# Side-chain changes in a minibinder against UPF0250 protein H0U71_04335

The binder covered a surface formed mainly by the β-strands and N-terminal loop of its target, the UPF0250 protein H0U71_04335 from Gammaproteobacteria. Basic side chains lay there beside exposed hydrophobic ones, and the 90-residue minibinder met them chiefly with its third and fourth helices.

Target sequence: MYEGNGIGFEFPCIFPIKVMGKNNVEFEIRILAIIRKHSPDLGEAAIKIRHSKAGTYMSITAMIPAKSKEQLDEIYQELTSEKLVLMVL

Starting design: MSPIDKLKNLFEEAFPDKSDENSSKIALVFEFVLQIVNSGQANEEQVSDAFDDLTYDLIGEDGIPFSEAAKKFMRKARGILIAYVREKNQ

Co-folded model of the target and the binder:
């Protein structure tokens, strides 16, 4: 599935994938597992977690060292297939 | 091509019949992009954080869920903004 996230990008690049969902620990654990499966050497500094104003939602931003559009598309495909994921940006 | 022009083309591609019920939320994305361009903002982290805040506001606590077309639009709009900010930093 093409997600269209690479408009104007040249590879390789560091691409910030953002995953949004309800603020709960199951969401966080599952999303981080998917991200690290695709980028096993990703350090903690490449992960940023934010919460919505009311705390209902959270986002996980991963600074992916992307070698190609196809690599990003694979990550997006798995993330969008997760039932706990509200949105992948 | 300007980020606003790219976003207009993206809108026409994503909503060819212009019938999406989230049109007022989509207008807010256009306003956000214009604000970033007019301000000359070049700090990618600040732009990313501000886009998060916009997205949370658009989701709301009891707000209308995003359609699949609107989700794709948001993803591509974010990409346009990030690419724009990186070009400004070159």
């Amino acid at each position: 599935m093409y997600e269209g996230n690479g408009i104007g990008f040249e590879f390789p690049c560091i691409f910030p994938i953002k995953v949004m969902g309800k603020n709960n620990v199951e969401f966080e654990i599952r999303i981080l597992a998917i991200i690290r499966k695709h980028s096993p050497d990703l350090g903690e500094a490449a992960i940023k977690i934010r919460h919505s104003k009311a705390g209902t939602y959270m986002s996980i931003t991963a600074m992916i060292p992307a070698k190609s559009k196809e690599q990003l598309d694979e990550i997006y495909q798995e993330l969008t297939s997760e039932k706990l994921v509200l949105m992948v940006l | 091509m300007s980020p606003i022009d790219k976003l207009k083309n993206l809108f026409e591609e994503a909503f060819p019949d212009k019938s999406d019920e989230n049109s007022s939320k989509i207008a807010l994305v256009f306003e956000f992009v214009l604000q970033i361009v007019n301000s000359g903002q070049a700090n990618e982290e600040q732009v990313s954080d501000a886009f998060d805040d916009l997205t949370y506001d658009l989701i709301g606590e009891d707000g209308i869920p995003f359609s699949e077309a609107a989700k794709k639009f948001m993803r591509k709009a974010r990409g346009i903004l990030i690419a724009y900010v990186r070009e400004k930093n070159q």

All structures and effects on binding described here were computed, not measured. Each mutant was made from, and compared with, the best design so far, called the working design. Residues belong to the binder unless assigned to the target.

## 1. S48->A, I59->L, R78->Y

The combination of S48->A, I59->L and R78->Y was predicted to improve binding. On helix 3, L59 reached target L86 as well as Y57, while position 48 remained peripheral. On helix 4, Y78 gave up arginine's backbone hydrogen bonds but stayed against target K18 and L89, plausibly relieving repulsion from the lysine. All three changes were carried forward.

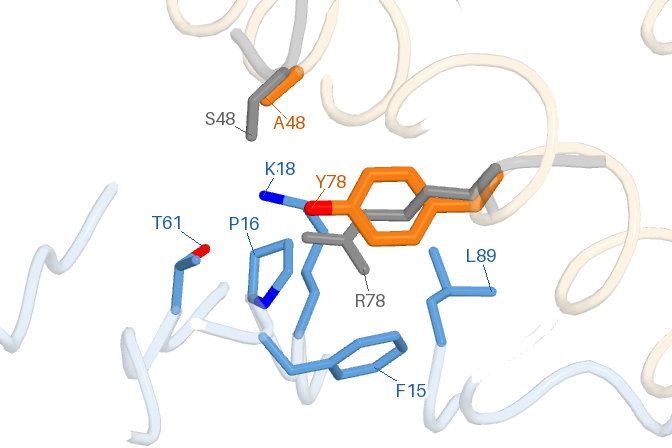
R78->Y and S48->A, with old side chains in gray, new ones in orange, and target P16, K18 and L89 in blue. Only one of the repeated predictions is pictured each time, with dashes for its possible hydrogen bonds; only those that persist from model to model count as bonds in the text.

## 2. D49->E, F66->Y, R75->M

With D49->E, F66->Y and R75->M, the mutant was expected to be a much weaker binder. Position 49 lost its salt bridges to target K48 and R50, loop residue 66 left target M87, and M75 abandoned target Y76, V88 and L89 for the N-terminal loop. Any of these losses could have contributed.

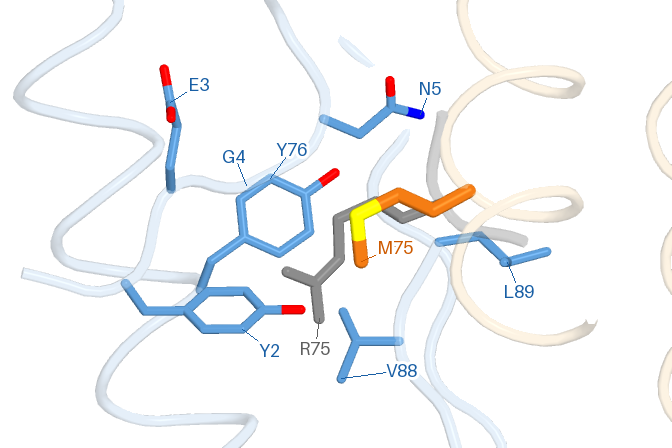
R75->M with target Y2, N5, Y76 and L89.

## 3. L59->A, D62->G

The calculation disfavored L59->A with D62->G. Alanine still met target Y57 but fell short of target L86, suggesting that side-chain reach mattered. Position 62 only grazed the target in either form, although glycine may have loosened its loop.

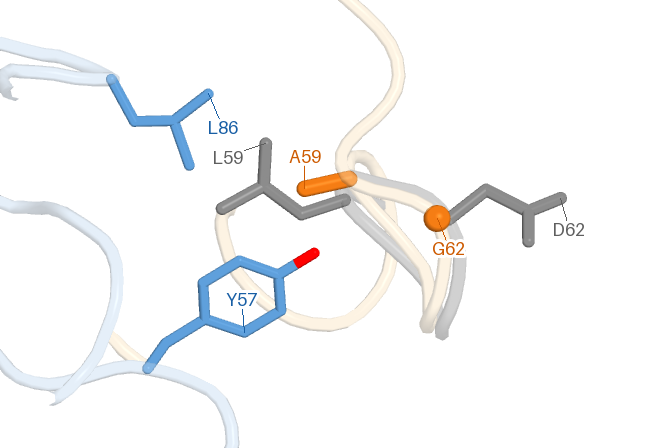
L59->A and D62->G with target Y57 and L86.

## 4. E61->L, A83->D, R86->L

Together, E61->L, A83->D and R86->L left predicted binding about the same. Neither leucine held a steady contact, and D83 exchanged target F9 for Y2. The binder shifted, and new helix 3 packing against target M58, S59 and M87 may have compensated. The changes were not kept.

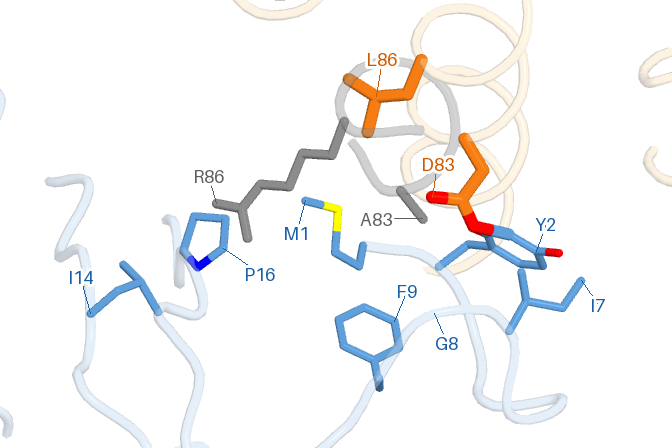
A83->D and R86->L with target Y2, F9 and I14.

## 5. Y56->Q, L59->I, R75->H

The changes Y56->Q, L59->I and R75->H were predicted to impair binding severely. Q56 retained only target S52 from tyrosine's broad footprint, and H75 lost target L89 and the hydrogen bond to the target's V88 backbone. I59 preserved leucine's contacts, making the other two changes likelier causes.

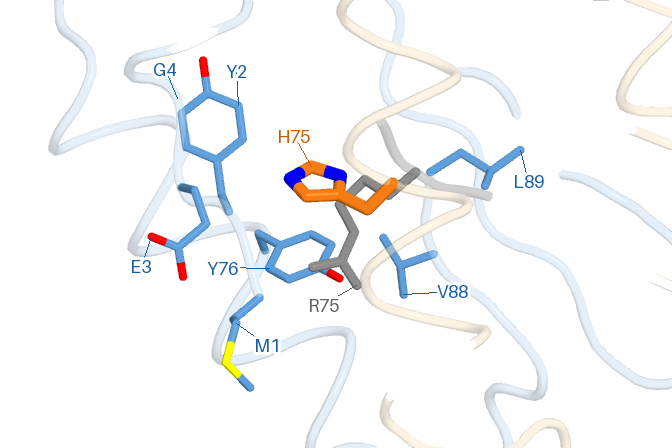
R75->H with target Y2, Y76, V88 and L89.

## 6. D5->E, R86->I

A weaker binder was expected from D5->E with R86->I. Position 5, on helix 1, made no lasting contact. I86 merely brushed target F9 and I14, so losing arginine's packing and backbone hydrogen bond there was the more plausible cost.

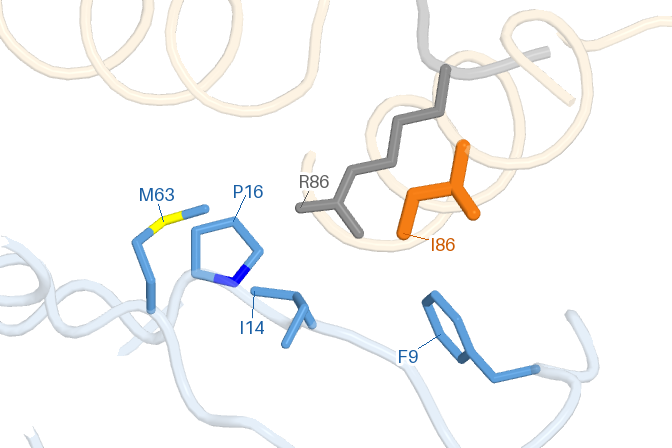
R86->I with target F9 and I14.

## 7. K6->R, Y78->S, R86->N

The mutant carrying K6->R, Y78->S and R86->N was strongly disfavored by the calculation. It could not be placed reliably on the target, so no contacts explained the result. Shortening two interface side chains on helix 4 may have removed too much support.

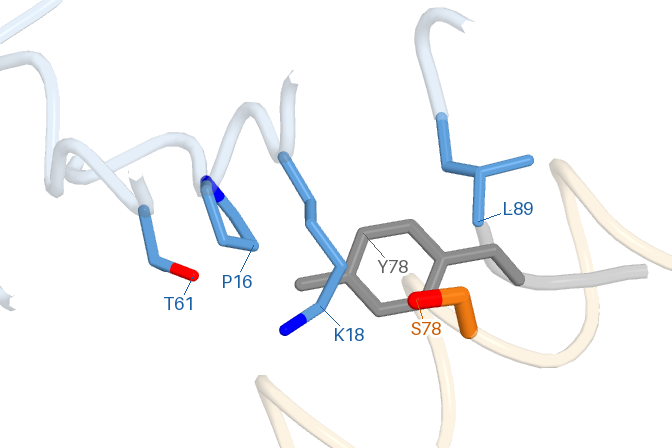
Y78->S with target P16, K18 and L89.

## 8. E45->D, E61->D, Y78->H

Introducing E45->D, E61->D and Y78->H was predicted to impair binding. D45, on helix 3, lost the salt bridge to target K48, probably because aspartate is shorter. D61 stayed marginal, while H78 still lay against target K18 and L89, though with a smaller ring.

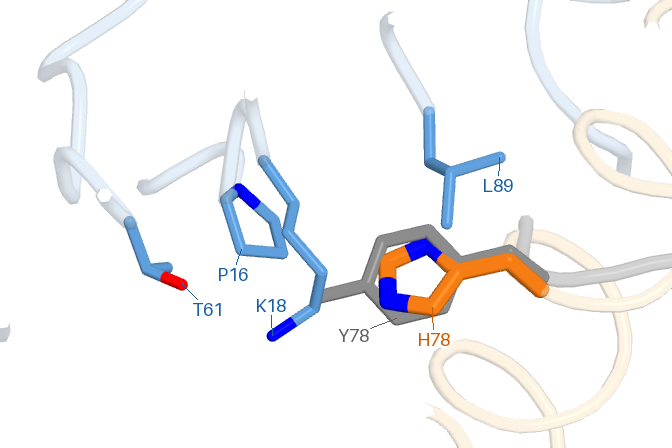
Y78->H with target K18 and L89.

## 9. R75->E, I82->R

Pairing R75->E with I82->R was expected to give a far weaker binder. E75 lost target Y76 and the bond to the target's V88 backbone. R82 left target F9 for F15 and bonded to the target's P16 backbone, and the binder shifted. Both new charges may have suited these largely hydrophobic surroundings poorly.

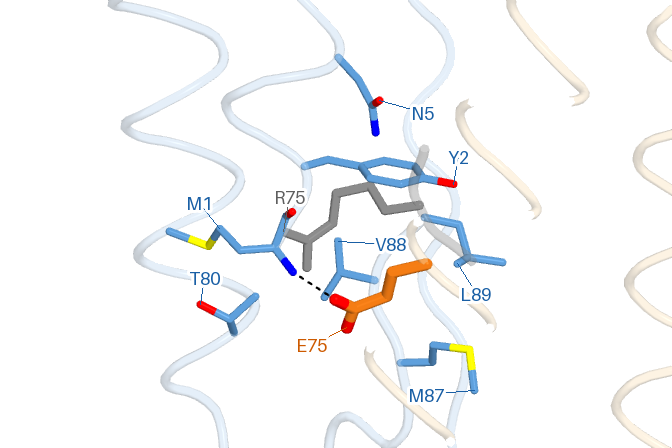
R75->E with target Y2, V88 and L89.

## 10. Y56->F, S67->N, K76->L

The calculation favored Y56->F, S67->N and K76->L, and this mutant became the working design. Lacking the hydroxyl, F56 traded hydrogen bonds to target S59 for packing against target M58 and S59, while keeping its other partners. L76 offered target I7 a nonpolar neighbor, and loop residue N67 made no stable contact. Better hydrophobic matching at 56, 76 or both could explain the gain.

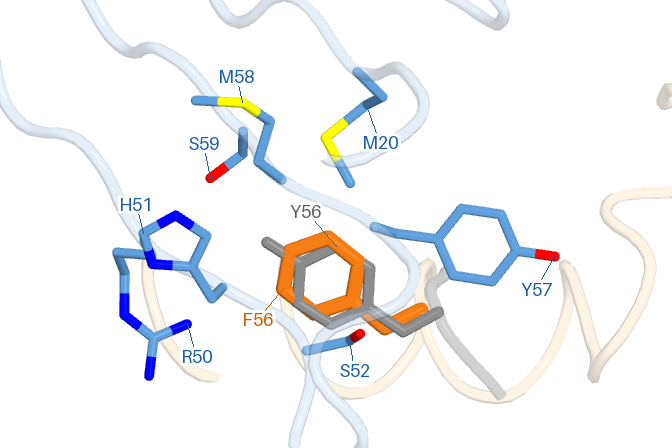
Y56->F with target M20, Y57, M58 and S59.

## 11. L10->N, E45->K, L59->G

The set L10->N, E45->K and L59->G was predicted to impair binding. K45 replaced the salt bridge to target K48 with a probably repulsive like charge, and G59 lost target Y57 and L86. N10 lay outside the interface, but could have disturbed the binder's fold.

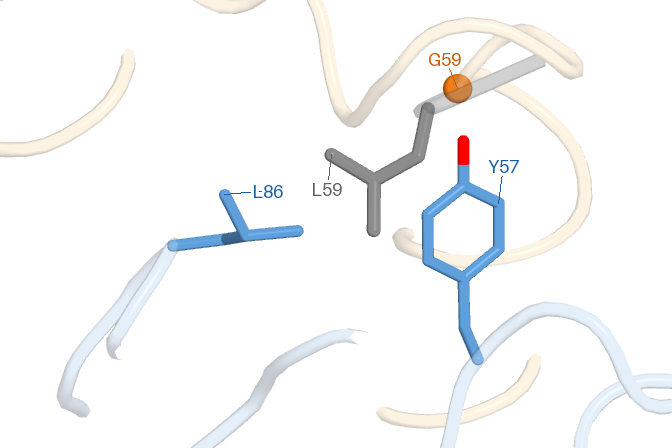
L59->G with target Y57 and L86.

## 12. L10->A, L59->G, E61->A

With L10->A, L59->G and E61->A, the mutant was expected to be a weaker binder. Glycine again vacated target Y57 and L86, and nearby F56 lost target M20 and S59. Positions 10 and 61 had little or no contact to lose, which pointed tentatively to position 59.

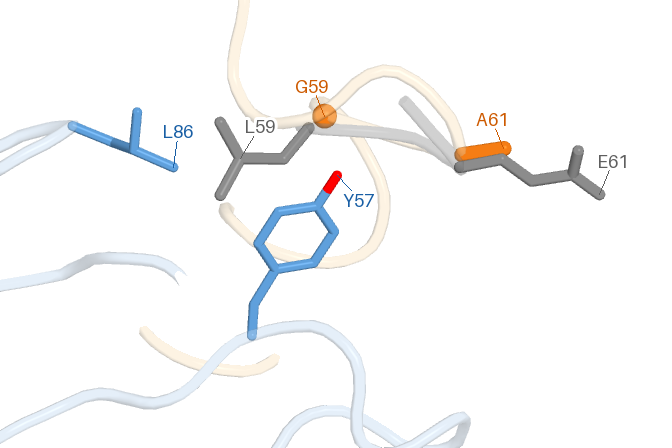
L59->G and E61->A with target Y57 and L86.

## 13. L59->Y, F66->L, R75->L

The combination of L59->Y, F66->L and R75->L was disfavored by the calculation. Y59 extended to target M20 and M87, L66 kept target M87, and L75 left target Y76 while leaning toward the N-terminal loop. The extra packing perhaps failed to offset the loss of arginine, although no change was isolated.

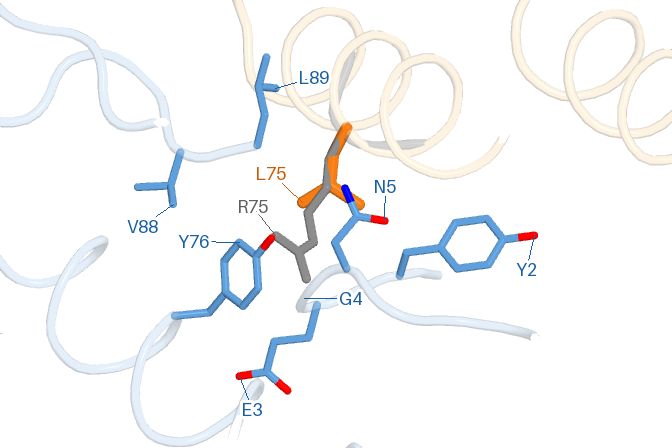
R75->L with target Y2, N5, Y76 and L89.

## 14. G79->L, E87->K

Together, G79->L and E87->K were predicted to improve binding. Glycine had scarcely reached the target from helix 4, whereas leucine rested against target E3, F9 and F15, apparently filling empty space. Position 87 had no steady partner before or after, so L79 was the likelier contributor. Both changes entered the working design.

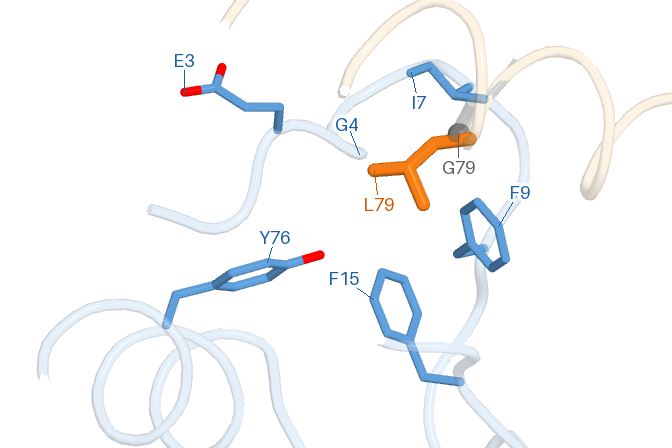
G79->L with target E3, F9 and F15.

## 15. E45->Q, A83->E

The calculation disfavored E45->Q with A83->E. Neutral Q45 still touched target K48 but could not form a salt bridge. E83 gained a hydrogen bond to the target's G8 backbone, yet placed a charge beside hydrophobic target I7 and F9, possibly at a cost.

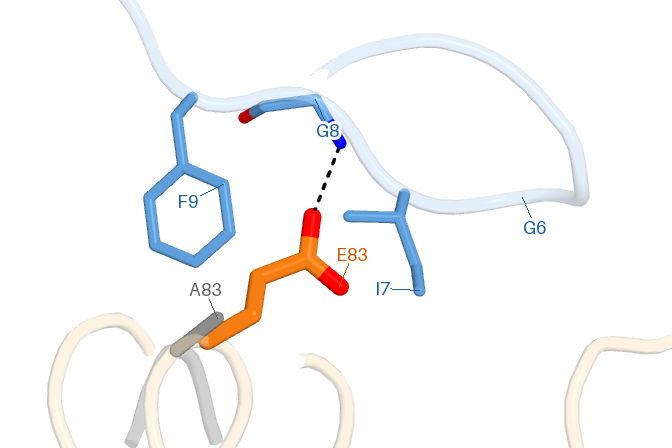
A83->E with target I7, G8 and F9.

## 16. L10->N, E45->Q, R86->I

The changes L10->N, E45->Q and R86->I were expected to yield a much weaker binder. The salt bridge to target K48 and the hydrogen bond to the target's I14 backbone both disappeared, although I86 met target F9. These losses may have compounded each other, along with any effect of N10 on folding.

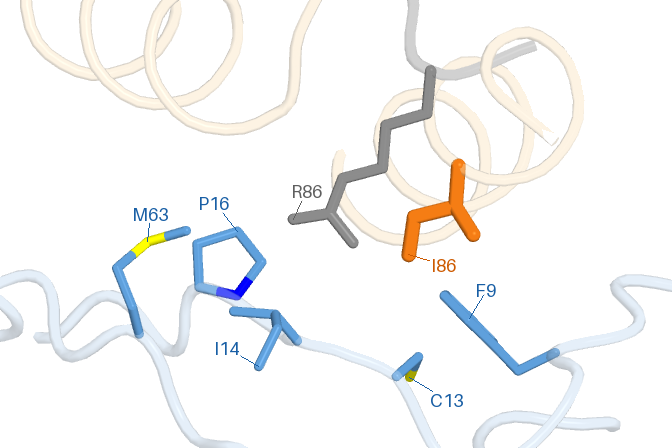
R86->I with target F9, I14 and P16.

## 17. F15->L, I82->M, A83->E

Combining the binder changes F15->L, I82->M and A83->E was predicted to impair binding. M82 kept target P16 but lost F9, while E83 left target I7 and bonded to the target's G8 backbone. Loop residue L15 stayed clear of the interface. A poorer helix 4 fit seemed plausible, though L59 also lost target L86.

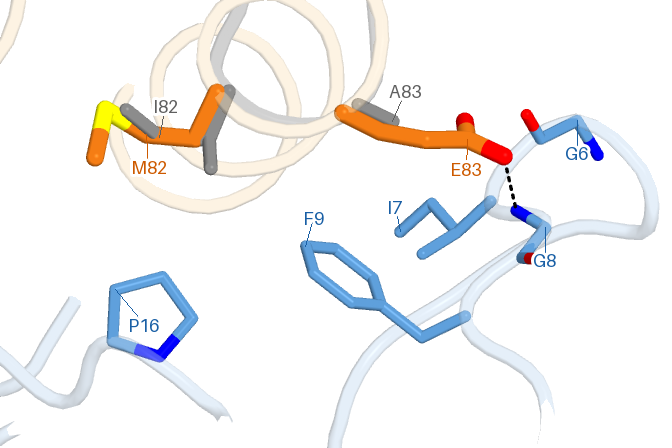
A83->E and I82->M with target I7, G8, F9 and P16.

## 18. D49->E, G60->A

After D49->E and G60->A, predicted binding was essentially unchanged. E49 lost the salt bridge to target R50 but kept its other contacts there and its bridge to target K48, which apparently sufficed. Position 60 still only skimmed target Y57. Neither change was retained.

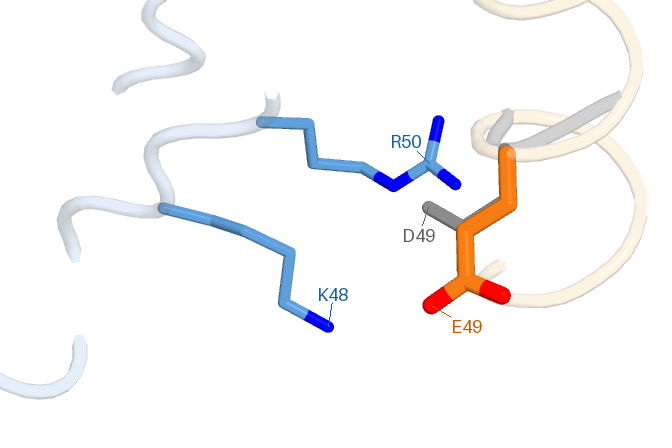
D49->E with target K48 and R50.

## The final design and the target's preferences

The best design overall was mutant 14, which was expected to be a much stronger binder than the starting design and had a confidently modelled interface. It carried S48->A, Y56->F, I59->L, S67->N, K76->L, R78->Y, G79->L and E87->K.

Final design: MSPIDKLKNLFEEAFPDKSDENSSKIALVFEFVLQIVNSGQANEEQVADAFDDLTFDLLGEDGIPFNEAAKKFMRLAYLILIAYVRKKNQ

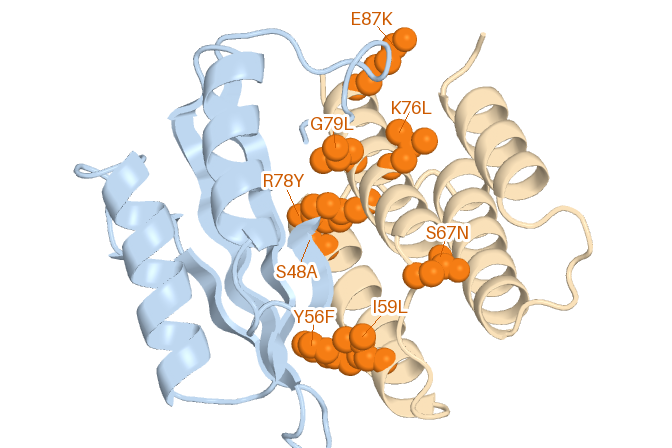
The final complex, with the target in pale blue, the binder in pale orange, and side chains that differ from the start as orange spheres.

Because changes always came in groups, preferences at single positions remained inferences. On helix 3, the predictions favored acidic residues at 45, 49, 52 and 53 facing target K18, K48 and R50, with glutamate at 45 and either acid apparently acceptable at 49. They also favored phenylalanine at 56 across the target's strands and leucine at 59 between target Y57 and L86.

On helix 4, the predictions favored arginine at 75 near the target's C-terminus, tyrosine at 78 beside target K18, and nonpolar residues at 76, 79, 82 and 83 against target I7, F9, F15 and P16. Arginine at 86, bonding to the target's I14 backbone, seemed preferable, although leucine was tolerated in one shifted complex. The changes to avoid, according to the calculation, were replacing R75, shortening or removing the acid at 45, shrinking the side chains at 59 or 78, and introducing glutamine at 56, arginine at 82 or glutamate at 83.